The target is DNA-damage-inducible protein I from Enterobacterales.

Target sequence: MRVEITLTKTAPLPAGAIEALRHELEKRIHKIYPDTPIQVRYASANSLTVMGAGKDDKDRISEILQETWESADDWFTAE

Starting antibody Fv, numbered sequentially along each chain: VH: QVQLVQSGAEVKKPGASVKVSCKAFGYNFTLDDLHWVRQAPGQGLEWVGWIFPLFSITNYAQKFQGRVTMTRDTSISTAYMELSRLRSDDTAVYYCARPEDEYGGLHIWGQGTMVTVSS VL: DIQMTQSPSSVSASVGDRVTIACRASESIEDYLNWYQQRPGKAPQLLIYAASNLHSGVPSRFSGSGSGTDFTLTINSLQPEDFATYYCQQGKNPILTFGGGTKLEIK

All structures and binding effects here are predictions from computer-modelled interfaces, not measurements.

## Candidate 1

Does heavy-chain N28L weaken or strengthen binding to the target?

It greatly weakens predicted binding, so the starting design remains the incumbent, the best so far. In CDR-H1, N28 hydrogen-bonds to D59 on a target helix. Leucine cannot make that bond, which may be why no reliable complex emerges.

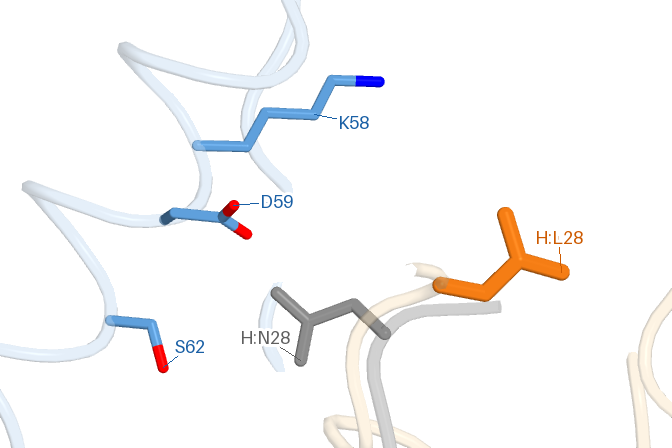
Heavy-chain N28L is overlaid on the earlier pose, with the old side chain gray, the new one orange and target K58, D59 and S62 blue. Each close-up shows one of several predicted models, with close polar atoms joined by dashes; only those that persist from model to model count as bonds in the text.

## Candidate 2

Would heavy-chain F52N help or hurt the interaction?

It would hurt badly, the prediction says. The F52 ring in CDR-H2 rests against target L7, N46 and S47. Small, polar asparagine probably cannot cover that surface, and the antibody's placement becomes uncertain.

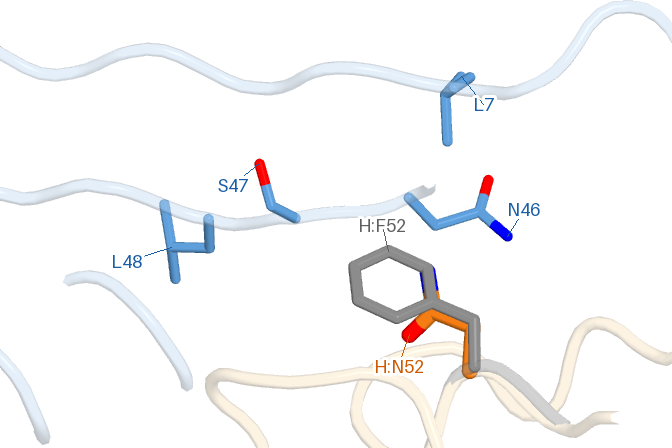
Heavy-chain F52N is overlaid on the earlier pose beside target L7, N46 and S47.

## Candidate 3

Should I expect light-chain P94G to leave binding intact, or change it?

Expect a change for the better, making this the incumbent. P94 in CDR-L3 lies against target T8 and T10. Glycine instead forms a backbone-to-backbone hydrogen bond with target S44, and light-chain Y32 settles against that serine too. Glycine's flexibility and backbone NH, both missing in proline, may allow this fit.

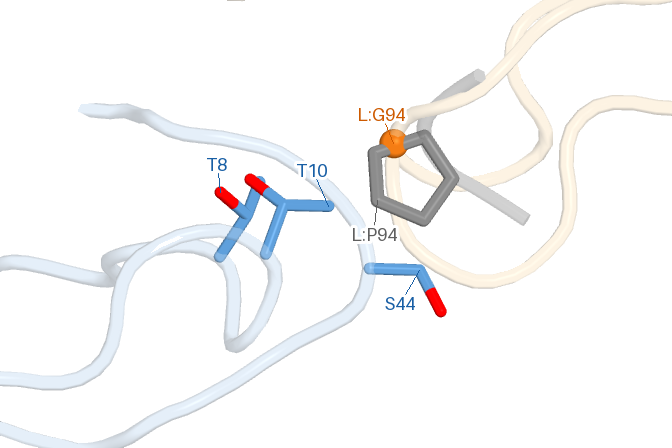
Light-chain P94G is shown with target T8, T10 and S44.

## Candidate 4

Does heavy-chain L31Q+F55Y disrupt association with the target?

Yes, predicted association is severely disrupted. Q31 in CDR-H1 keeps the backbone hydrogen bond to target L48 but loses leucine's packing there. Y55 in CDR-H2 still meets target L7, L65 and W69, adding a backbone hydrogen bond to W69. Heavy-chain N28 and L54 lose contact with target D59 and S62, respectively. This pair alone cannot show which mutation is responsible.

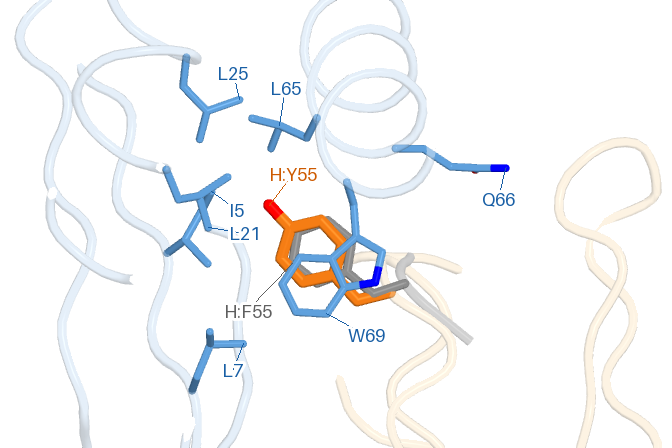
Heavy-chain F55Y is shown with target L7, L65 and W69.

## Candidate 5

Does heavy-chain E102Y weaken or strengthen binding?

It weakens modelled binding. E102 in CDR-H3 only grazes target R41, A43, S44 and A45. Tyrosine finds no lasting contact, although heavy-chain F55 gains a backbone hydrogen bond to target W69. Removing a negative charge near the arginine may be the cost.

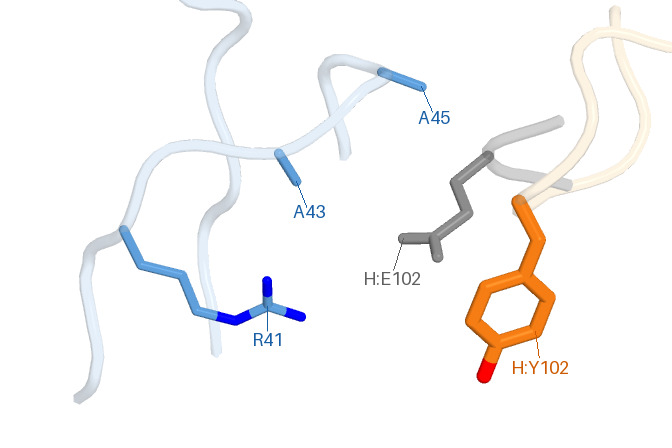
Heavy-chain E102Y is shown with target R41, A43 and A45.

## Candidate 6

Would heavy-chain D32N help or hurt the interaction?

It is predicted to hurt greatly, leaving no dependable binding arrangement. D32 in CDR-H1 merely brushes target N46 and S47. Asparagine keeps the shape and removes the charge, but such light contacts do not explain the loss.

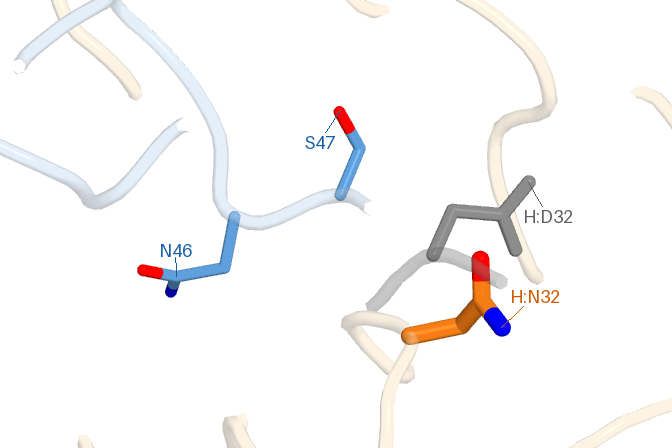
Heavy-chain D32N is shown with target N46 and S47.

## Candidate 7

Should I expect light-chain G94T to leave binding intact, or change it?

Expect a large change for the worse. G94 bonds to the backbone of target S44, whereas threonine yields no trustworthy complex. Its branched side chain may resist a loop shape that glycine adopts easily.

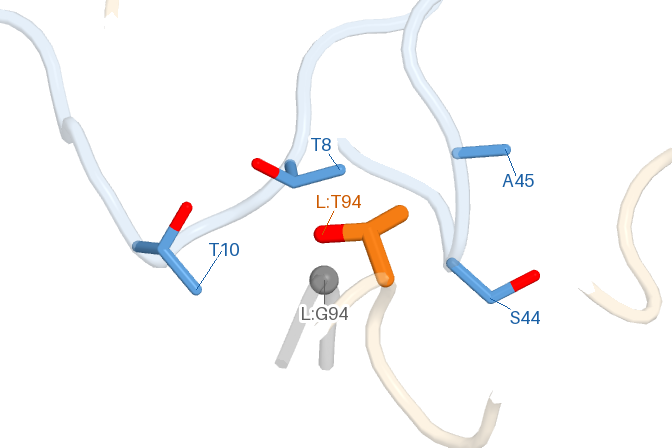
Light-chain G94T is shown with target T8, T10 and S44.

## Candidate 8

Does heavy-chain F55W disrupt association?

Yes, computed association suffers heavily. F55 sits in a hydrophobic patch formed by target L7, L65 and W69. Tryptophan is also hydrophobic but may be too bulky, and the docking becomes uncertain.

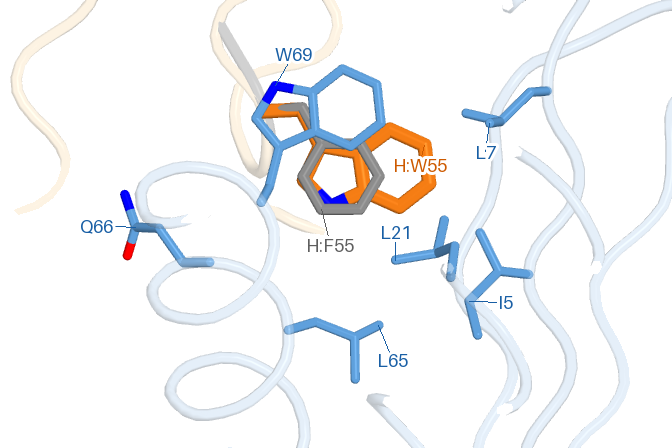
Heavy-chain F55W is overlaid on the earlier pose beside target L7, L65 and W69.

## Candidate 9

Does heavy-chain F55Y alone weaken or strengthen binding?

It sharply weakens predicted binding even without L31Q, and this time no convincing complex forms. Tyrosine's added hydroxyl may be too polar or take too much room where phenylalanine meets target L7, L65 and W69.

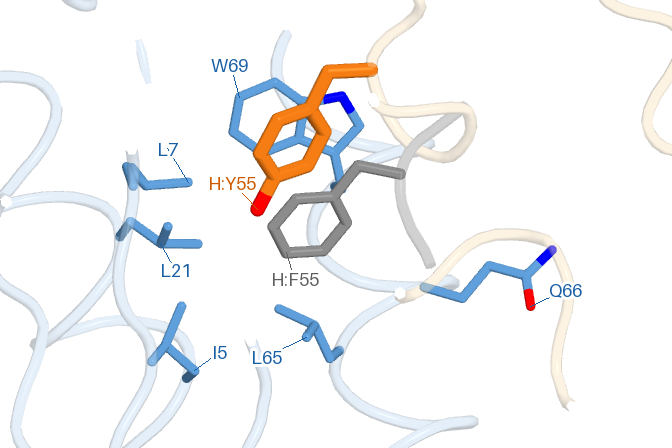
Heavy-chain F55Y is shown with target L7, L65 and W69.

## Candidate 10

Would heavy-chain D33T help or hurt the interaction?

It would hurt severely in the model. D33 in CDR-H1 nestles against target N46, hydrogen-bonding to both its backbone and its side chain. Shorter in reach and uncharged, threonine probably cannot reproduce that grip, and no clear binding mode remains.

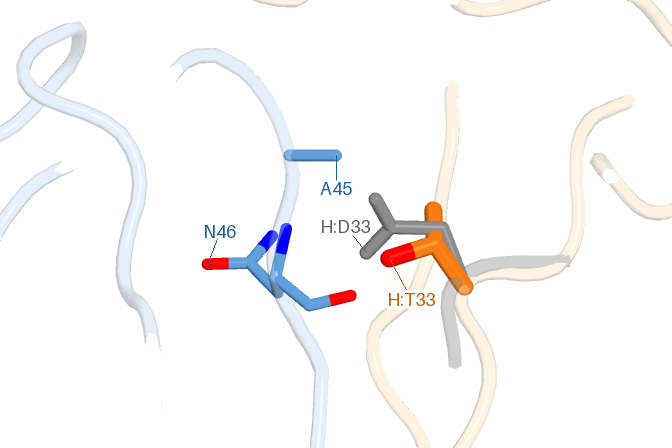
Heavy-chain D33T is overlaid on the earlier pose beside target A45 and N46.

## Candidate 11

Should I expect heavy-chain D32N + light-chain Y32N to leave binding intact, or change it?

Expect a change for the worse. Heavy-chain N32 still skims target N46 and S47. In CDR-L1, light-chain N32 trades tyrosine's packing against target S44 for a hydrogen bond, while light-chain G94 loses its bond to that serine.

Heavy-chain D33 gains a backbone-to-backbone bond with target N46, and heavy-chain E102 forms a salt bridge with target R41 but also nears the like-charged target E4. The gains apparently fail to cover the costs. Why the pair fares less badly than D32N alone is unclear.

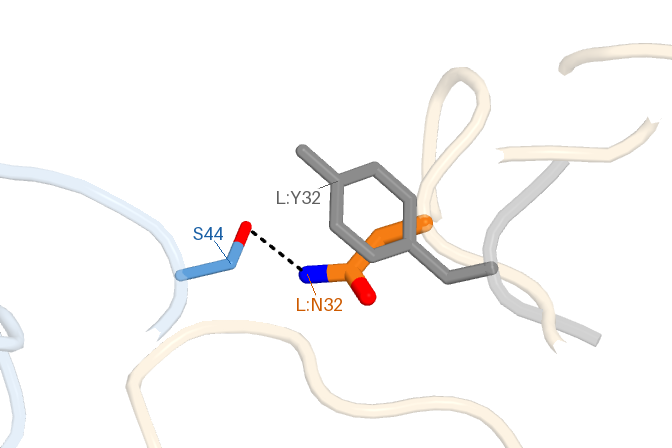
Light-chain Y32N is shown with target S44.

## Candidate 12

Does light-chain I95H disrupt association?

Yes, predicted association is strongly disrupted. Both isoleucine and the more polar histidine lean on target T10 from CDR-L3, so the contacts leave this result unexplained.

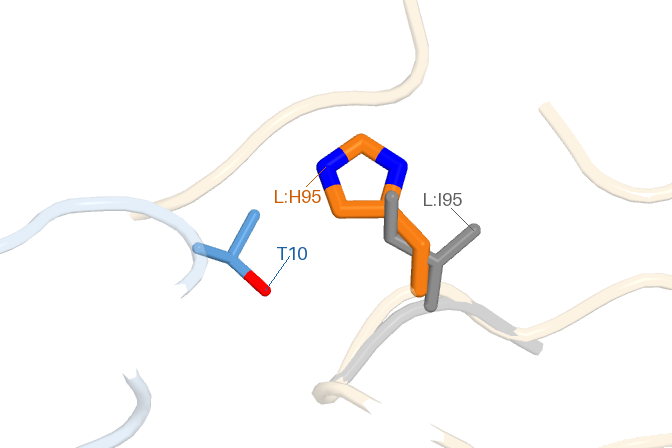
Light-chain I95H is shown with target T10.

## Candidate 13

Does heavy-chain D33V weaken or strengthen binding?

It weakens computed binding drastically, with no credible docking. Valine's side chain cannot replace aspartate's hydrogen bonds to target N46. Together with D33T, this suggests that the site needs the carboxylate.

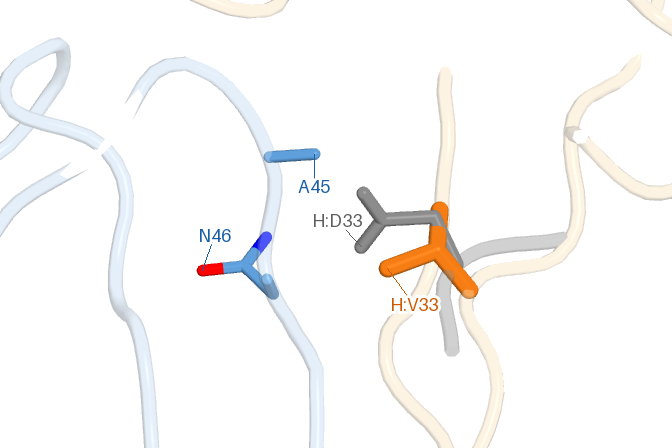
Heavy-chain D33V is overlaid on the earlier pose beside target A45 and N46.

## Candidate 14

Would heavy-chain F52S help or hurt the interaction?

It is predicted to hurt a great deal. Serine removes the ring that covers target L7, N46 and S47, leaving the complex poorly defined. As with F52N, a small polar residue seems a poor substitute for a broad aromatic face.

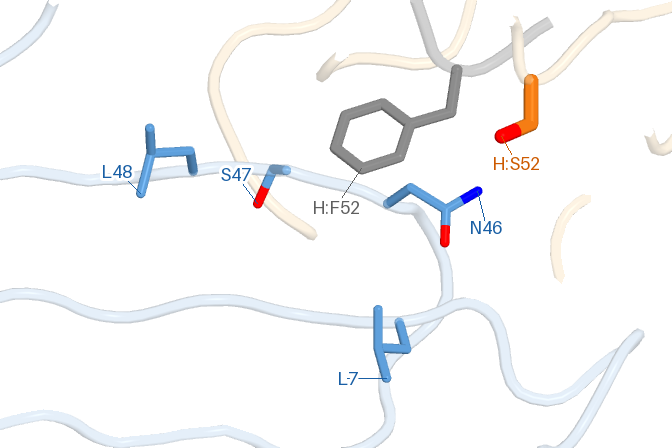
Heavy-chain F52S is shown with target L7, N46 and S47.

## Candidate 15

Should I expect heavy-chain G104N to leave binding intact, or change it?

Expect a large change for the better, so it joins light-chain P94G in the incumbent. G104 in CDR-H3 has no stable target contact, whereas asparagine hydrogen-bonds to the backbone of target S44. Heavy-chain E102 also gains a salt bridge with target R41, though heavy-chain F52 loses touch with target L7. The new amide may anchor the loop and help align the charges.

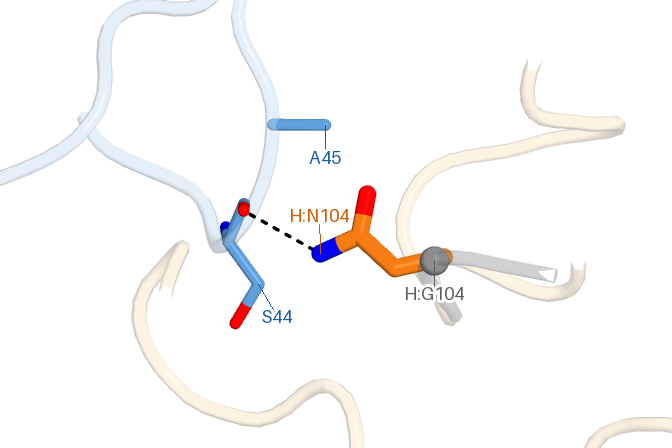
Heavy-chain G104N is shown with target S44 and A45.

## Candidate 16

Does heavy-chain L31T+F55L disrupt association?

No, predicted association is promoted, and both mutations enter the incumbent. T31 retains the backbone bond to target L48 and, unlike Q31, the packing too. L55 keeps contact with target L65 and W69 while giving up L7. A compact hydrophobic residue may suit this helix face, but neither mutation is tested alone, so neither can claim the gain.

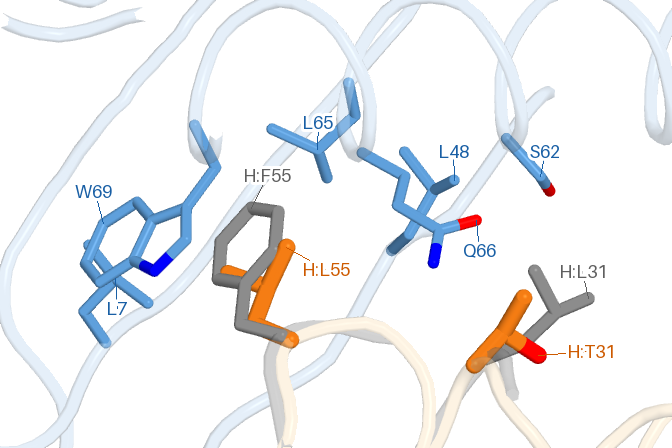
Heavy-chain L31T+F55L is shown with target L7, L48, L65 and W69.

## Candidate 17

Does heavy-chain I57K + light-chain K92Y weaken or strengthen binding?

It greatly weakens modelled binding. Heavy-chain I57 in CDR-H2 contacts target W69, and lysine touches both W69 and L7, while heavy-chain N59 loses its packing against target T10. Light-chain position 92 in CDR-L3 hardly reaches target S44 with either residue. A charge beside the hydrophobic patch may be costly, but the two effects cannot be separated.

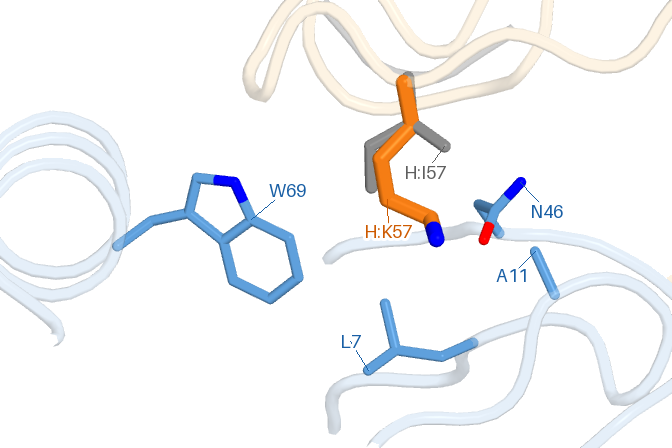
Heavy-chain I57K is shown with target L7, N46 and W69.

## What the predictions favor

Candidate 16 is the best overall, combining light-chain P94G with heavy-chain L31T+F55L+G104N. Its interface is confidently modelled, and its predicted binding is far better than the starting design's.

Final sequence: VH: QVQLVQSGAEVKKPGASVKVSCKAFGYNFTTDDLHWVRQAPGQGLEWVGWIFPLLSITNYAQKFQGRVTMTRDTSISTAYMELSRLRSDDTAVYYCARPEDEYNGLHIWGQGTMVTVSS VL: DIQMTQSPSSVSASVGDRVTIACRASESIEDYLNWYQQRPGKAPQLLIYAASNLHSGVPSRFSGSGSGTDFTLTINSLQPEDFATYYCQQGKNGILTFGGGTKLEIK

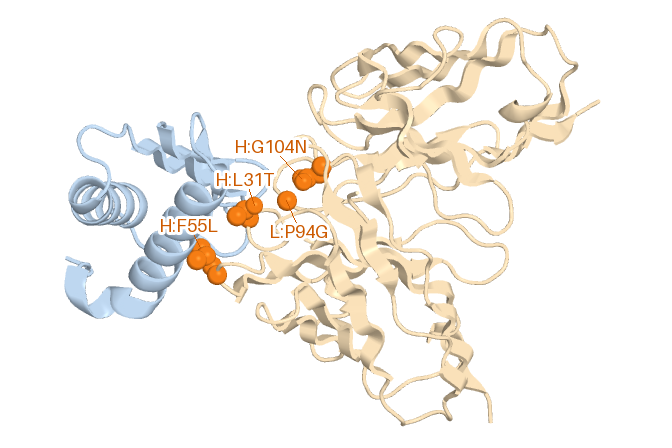
The whole final complex shows the target in pale blue and the binder in pale orange, with side chains changed from the start as orange spheres.

The predictions favor hydrogen bonds along the target stretch from S44 to L48. Target S44 is best served by asparagine at heavy-chain 104 and glycine at light-chain 94, with light-chain Y32 alongside. Target N46 calls for aspartate at heavy-chain 33, flanked by the rings of heavy-chain W50 and F52. Heavy-chain 31 pairs with the backbone of target L48, against which threonine or leucine can also pack. Nearby, acidic heavy-chain E102 complements target R41.

At the target helix bearing L65 and W69, the favored design presents moderately sized hydrophobic residues: heavy-chain L54, L55 and I57.

On the heavy chain, the predictions argue against tyrosine or tryptophan at 55, small polar residues at 52, threonine or valine at 33, and tyrosine at 102. On the light chain, they disfavor proline or threonine at 94. They also favor keeping heavy-chain N28 and D32 and light-chain I95, even though none is a prominent contact in the final complex.